Interviewer: The target is a PUM-HD domain-containing protein from Orbilia oligospora.

Target sequence: MERGVACDWGYLVDRVVMQNDQGASVFLQHKLKDFDHPEHKIEIINAIVDKAFPLMTNRFGNFLVQRCFEYGEPYHVEAMMKLIKNRVVQLSMDAFGCHVIQRALDTVPEPFKVMIIQELLHRIPETVMHRCKLPIPWSAIIGLELI

Starting minibinder: SDEEIAEELIEEILEALENPDEDAEEKLKKIYKRLKKLAKKNSGDANSEEFQIFAFLAFLLPRIFRRRQ

Structure prediction before any mutation:
């Protein structure tokens, strides 16, 4: 029980960014669900948001950013959307960043959803044809109309 | 052509998003129904640009319709 050792959340986030430390990413995500220490949640999210941009395209870091959309305060979401603004198309084409865009589309308030969608629409066909990695449910869309 | 239709629909969606009035939501719902039909019409070639554009737009639009909940 090393709770009083300043578990340096920033240090762990840096290990994810700089060393692709999967263990650090899994540990941070687990700690976000620690009901015995709700103060850790805000501290962890603050540390993630501080490094959010490099995490978005990181193999293990993108999950941390997704958790911030799920558990973060409105001001955390606002900070992340500021980072995403004008980069939606870039992120949607990234193998890991596309999961961040999808999570945002599912969770953020409508004004931010509209911003994301506007950026995607301005760059068609690029977002559709060439590099977009969003997991589009093509068969489900067709199936709803009896194809 | 379906390419011209796709461009027109994208412009209509963008205008509705920029000018969100009461008519804008109804317009977006009509566009959504039309997109599903156009995607079905083009579904024989899943690699066609037109199919992918119509399906992508049909994937995005329902996320906007929740403003009445």
């Amino acid at each position: 029980m090393e709770r009083g050792v300043a578990c340096d959340w920033g240090y762990l986030v840096d290990r994810v960014v700089m060393q692709n430390d999967q263990g650090a990413s899994v540990f941070l995500q687990h700690k976000l669900k620690d009901f015995d220490h709700p103060e850790h949640k805000i501290e962890i999210i603050n540390a993630i948001v501080d490094k959010a941009f490099p995490l978005m395209t990181n193999r293990f870091g993108n999950f941390l950013v997704q958790r911030c959309f799920e558990y973060g305060e409105p001001y955390h979401v606002e900070a992340m959307m500021k980072l995403i603004k004008n980069r939606v198309v870039q992120l949607s084409m990234d193998a890991f960043g596309c999961h961040v865009i999808q999570r945002a589309l599912d969770t953020v308030p409508e004004p931010f959803k509209v911003m994301i969608i506007q950026e995607l629409l301005h760059r068609i066909p690029e977002t559709v044809m060439h590099r977009c990695k969003l997991p589009i449910p093509w068969s489900a869309i067709i199936g709803l109309e009896l194809i | 052509s379906d390419e011209e239709i796709a461009e027109e629909l994208i412009e209509e969606i963008l205008e509705a998003l920029e000018n969100p009035d009461e008519d804008a939501e109804e317009k977006l719902k009509k566009i959504y129904k039309r997109l599903k039909k156009l995607a079905k019409k083009n579904s024989g070639d899943a690699n066609s640009e037109e199919f992918q554009i119509f399906a992508f737009l049909a994937f995005l639009l329902p996320r906007i319709f929740r403003r009445r909940q």

Designer: All structures and outcomes here come from computation, not laboratory measurement.

Interviewer: Tighter or looser binding after F59W+R63K in the binder?

Designer: Tighter, by prediction, so this becomes the working design. In helix 3, W59 keeps phenylalanine's contacts with target I136, P137 and I141 and adds L105 and L134. K63 retains the salt bridge to target D106 and gains a backbone hydrogen bond with target K113. The larger ring plausibly covers more hydrophobic surface, but either mutation could be responsible.

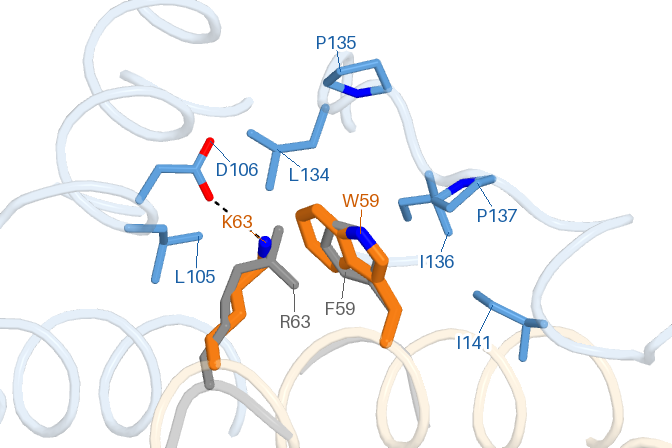
F59W+R63K near target L105, D106, L134 and I136, with old side chains gray, new ones orange and target residues blue. These views use one predicted model apiece and draw its polar contacts as dashes; some don't hold up in repeat predictions, and the text doesn't count them.

Interviewer: Does E49M+F56G hurt or help binding?

Designer: It is predicted to hurt badly, leaving no reliable binding arrangement. In helix 3, E49 lies against target M129, and F56 against target L120, I124, V128 and I136. Glycine empties that hydrophobic site and favors helices poorly, making it the likelier cause.

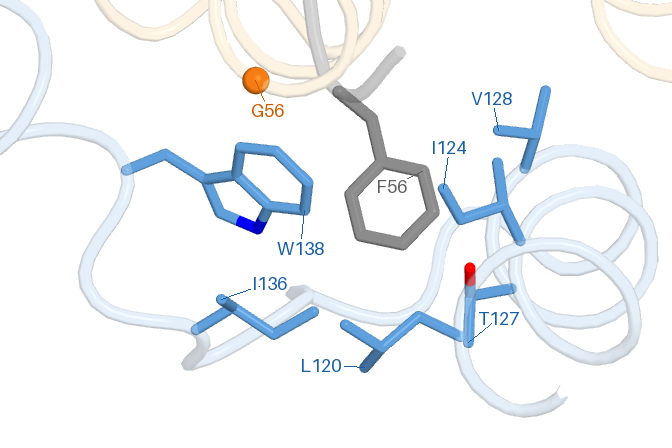
F56G beside target L120, I124, V128 and I136.

Interviewer: How would F51Y+F56G change engagement with the target?

Designer: Modelled engagement weakens greatly, and the binder shifts. Y51 gives up phenylalanine's contacts with target W138 and I142 and only grazes L144. G56 loses the ring's hydrophobic partners, and binder W59 leaves target L134. Both variants carrying F56G fare badly, suggesting that this position needs a side chain.

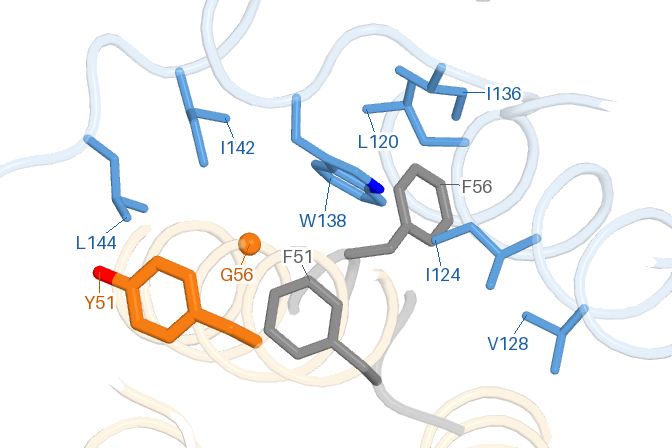
F56G+F51Y with target I124, V128, W138, I142 and L144.

Interviewer: Is F56W+I64S a worse binder than the working design?

Designer: Yes, far worse in the prediction. The binder moves, and W56 trades hydrophobic contacts for a hydrogen bond to the backbone of target L134. Further along helix 3, S64 swaps target I117 for a hydrogen bond with E110. These polar links apparently cannot replace the lost packing.

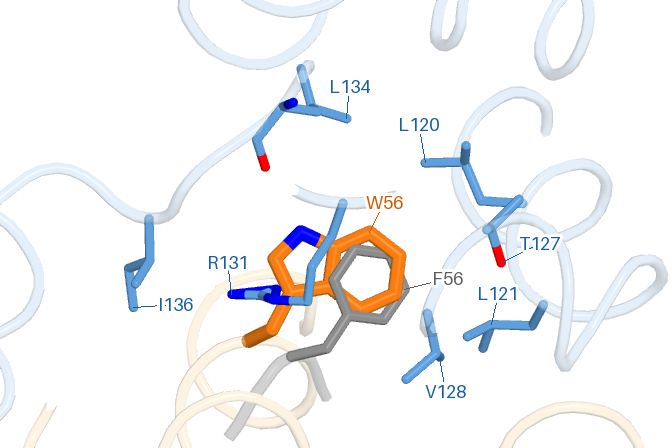
F56W near target L120, V128, L134 and I136.

Interviewer: Stronger or weaker binding with E18V+I64V?

Designer: Weaker, as computed. Position 18, in helix 1, only brushes target Q118 before and after. I64 rests against target I117, whereas the shorter valine just skims E110, K113 and I117. Lost reach could explain the decline.

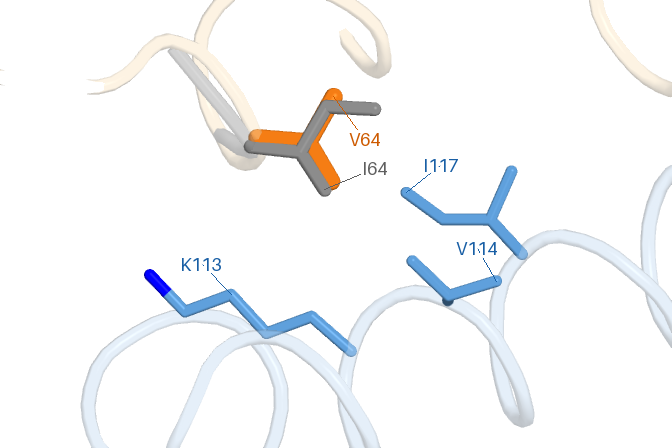
I64V beside target K113, V114 and I117.

Interviewer: Would I13M+E18V help or hurt?

Designer: It hurts predicted binding, and the binder sits differently. In helix 1, I13 meets target L121, but M13 finds no stable partner. V18 moves from near target Q118 to L134. E18V appears in both this decline and the last, so it may contribute, though it is never isolated.

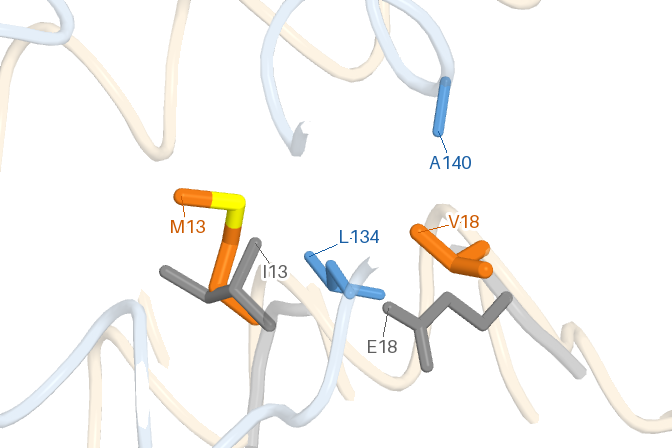
E18V+I13M near target L134 and A140, with the old binder overlaid on the new pose.

Interviewer: What does I10M+L60I do to engagement?

Designer: It weakens it in the model. M10, in helix 1, preserves the contact with target I124. In helix 3, L60 touches target I117 and L120, but isoleucine keeps only I117. Branching closer to the backbone may fit less well here, despite the identical size.

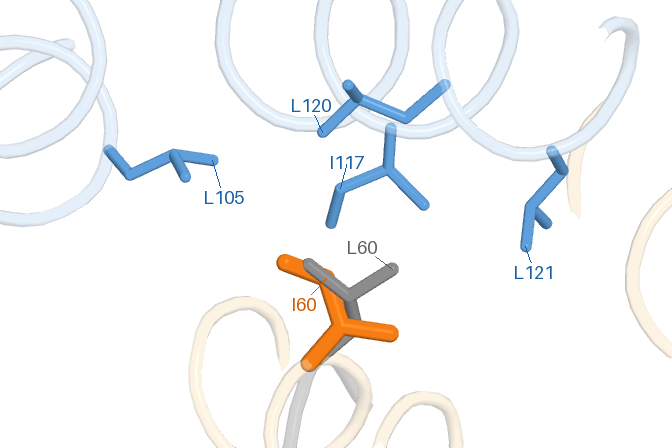
L60I among target L105, I117, L120 and L121.

Interviewer: Does L14F+W59A bind worse than the working design?

Designer: Yes, it is expected to, and the binder shifts. In helix 1, F14 keeps target Q118 and L121 but loses H122. A59 touches only target I142, abandoning the patch around L134, I136 and P137. Alanine is probably too small to cover it, though F14 may share the blame.

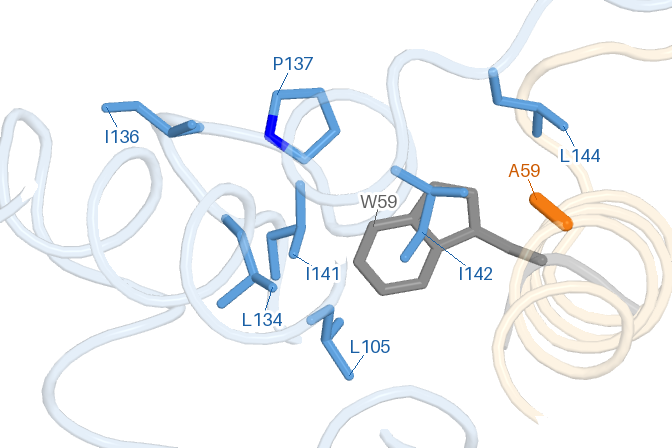
W59A with target L134, I136, P137 and I142.

Interviewer: Tighter or looser after S43W+N47L?

Designer: Much looser by prediction, with no dependable placement on the target. Both are loop positions: S43 touches target I142, while N47 has no lasting partner. Bulky hydrophobic replacements might crowd the target or disturb the loop, but the contacts cannot settle that.

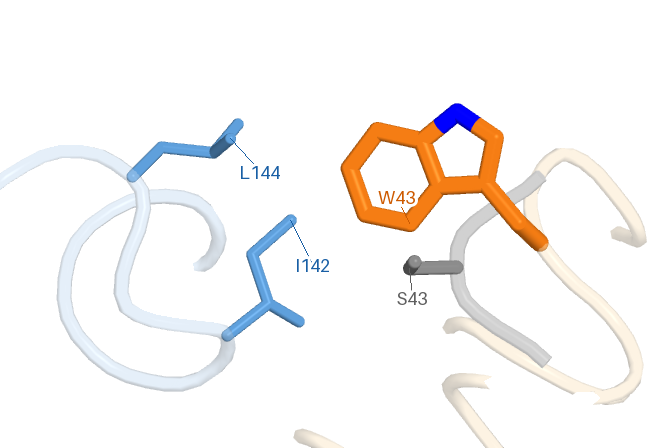
S43W near target I142 and L144, with the variant overlaid on the earlier pose.

Interviewer: Say whether I13L+F56Y hurts or helps.

Designer: It hurts predicted binding severely, and no convincing complex emerges. Beforehand, I13 contacts target L121 and F56 sits among target L120, I124, V128 and I136. Tyrosine's hydroxyl could be costly to bury there, although I13L may also matter.

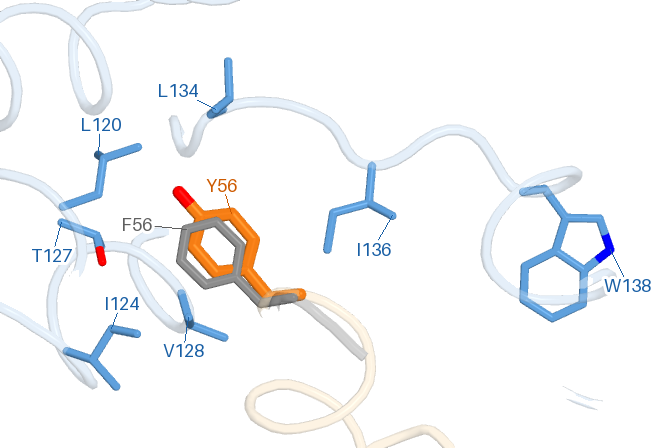
F56Y with target L120, I124, V128 and I136.

Interviewer: How would P20Y+E49M affect engagement?

Designer: It strengthens computed engagement, and this becomes the working design. Loop residue P20 has no regular partner, whereas Y20 lies against target E110, and binder L17 adds target I117. M49 only grazes target V128 and M129, a lighter touch on M129 than glutamate's. The contacts point toward tyrosine extending the interface, without separating the mutations.

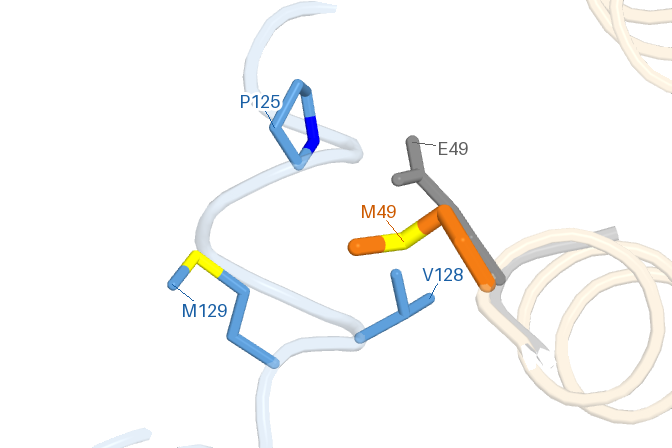
E49M near target P125, V128 and M129.

Interviewer: Is the binder worse after I53T+I64L?

Designer: No, predicted binding is about the same, so the working design stays. Position 53, in helix 3, remains marginal near target V128. L64 keeps isoleucine's contacts with target V114 and I117 and adds K113. A similarly sized hydrophobic side chain seems sufficient.

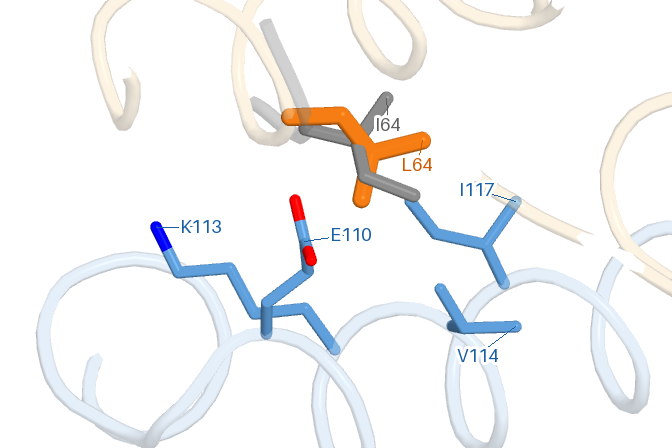
I64L beside target K113, V114 and I117.

Interviewer: Is binding tighter or looser with K40R+I64E?

Designer: Far looser, the prediction says, with no trustworthy bound position. K40, in helix 2, has no consistent target contact, and arginine preserves its charge. I64E looks more suspect, replacing a hydrophobic partner of target V114 and I117 with a negative charge near target E110.

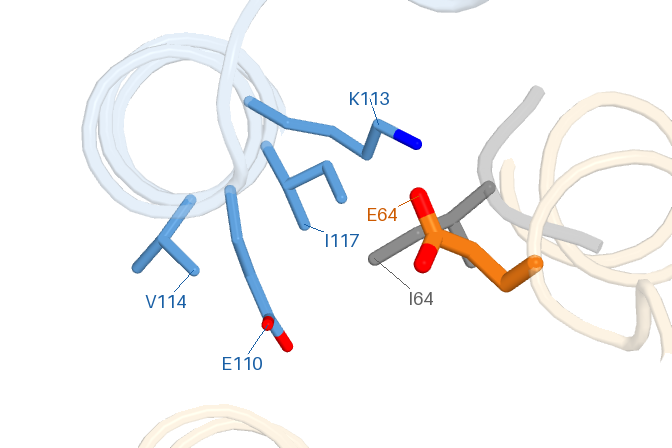
I64E near target E110, K113, V114 and I117.

Interviewer: Does A46K+L57M help or hurt?

Designer: Neither, in the model, and it is not carried forward. Loop residue 46 goes from no persistent contact to brushing target S139 and I142. In helix 3, M57 meets target L121 just as leucine does, so the hydrophobic contact survives.

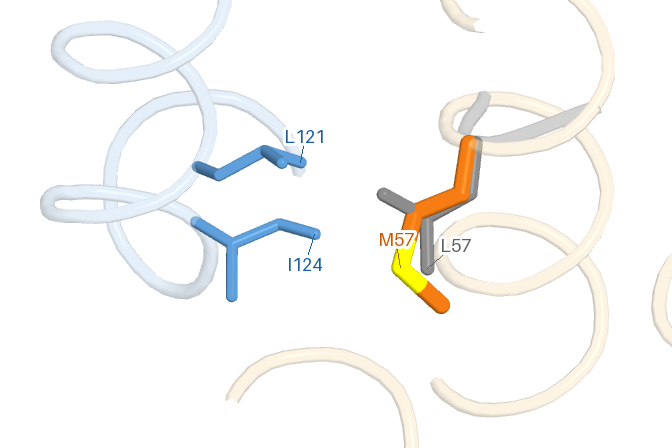
L57M beside target L121 and I124.

Interviewer: How does A55S+F56L change engagement?

Designer: Predicted engagement is essentially unchanged, and the working design stays. In helix 3, S55 loses alanine's contact with target W138. L56 keeps target I124 but drops L120, T127, V128 and I136, while binder M49 settles against V128. The contacts don't explain why those losses cost so little, but position 56 apparently need not be aromatic.

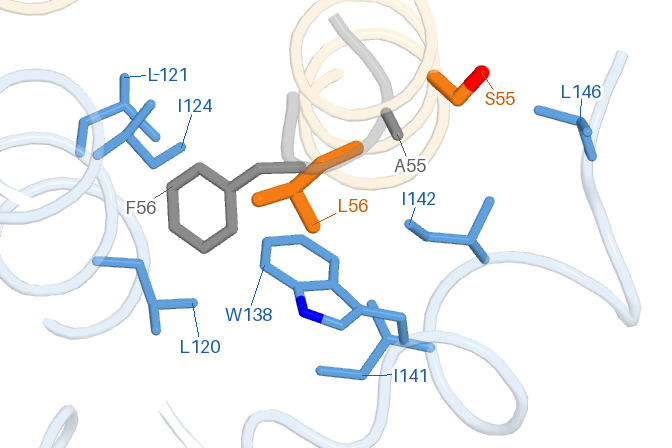
F56L+A55S with target L120, I124 and W138.

Interviewer: Is L17Q+A58L worse than the working design?

Designer: Yes, it is expected to bind far worse. In helix 1, Q17 keeps target V114 and I117 but loses Q118. Position 58, in helix 3, still only skims target I141. Binder Y20 also loses target E110, and binder L60 loses target L120. A polar amide probably suits leucine's hydrophobic site poorly, though A58L could contribute.

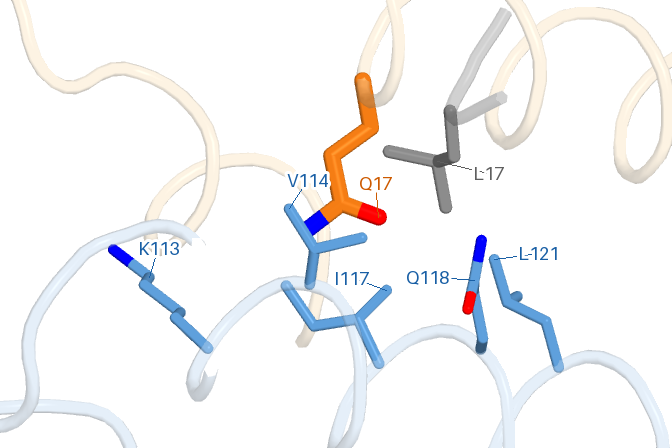
L17Q near target V114, I117 and Q118.

Interviewer: Tighter or looser with W59I+I64W?

Designer: Much looser as modelled, with no credible complex. W59 covers target L134, I136 and P137, and I64 meets target V114 and I117. Isoleucine may underfill the first site while tryptophan crowds the second.

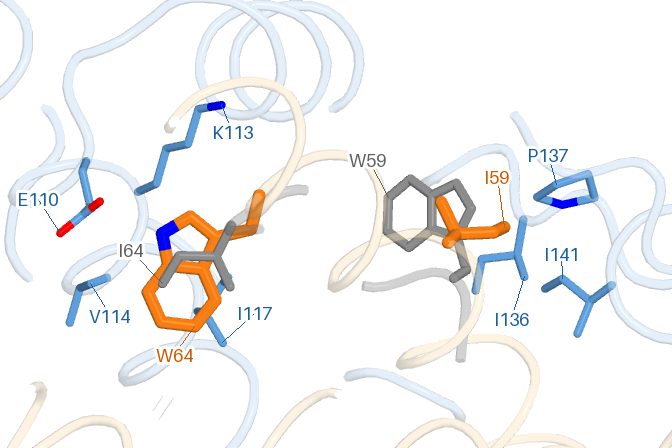
W59I+I64W near target V114, I117, I136 and P137, with the variant overlaid on the earlier pose.

Interviewer: Which design comes out best overall?

Designer: The one carrying P20Y+E49M+F59W+R63K. It is predicted to bind far better than the start, with a confidently modelled interface.

Final sequence: SDEEIAEELIEEILEALENYDEDAEEKLKKIYKRLKKLAKKNSGDANSMEFQIFAFLAWLLPKIFRRRQ

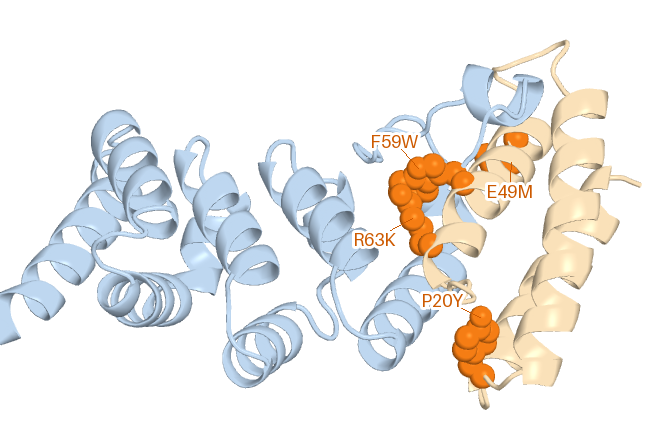
The final complex, with the target pale blue, the binder pale orange and side chains differing from the start as orange spheres.

Interviewer: What does this target want from a binder?

Designer: The predictions favor hydrophobic coverage from helices 1 and 3, though paired mutations make individual preferences inferences. Binder I10, I13, L14 and L17 follow the target surface from V114 to I124, joined by L60 and by leucine or methionine at 57. Binder F51 meets target W138 and I142.

Binder position 56 favors phenylalanine, with leucine tolerated. Position 59 favors a large aromatic, best tryptophan, over target L134, I136 and P137. Position 64 favors isoleucine or leucine against target V114 and I117. Nearby, binder K63 and R66 form salt bridges with target D106 and E110, and binder Y20 also lies against E110.

The predictions argue against glycine, tyrosine or tryptophan at binder position 56, shrinking 59, and making 64 smaller, polar or much larger. They also discourage glutamine at 17 and bulky hydrophobic replacements in the loop at 43 and 47.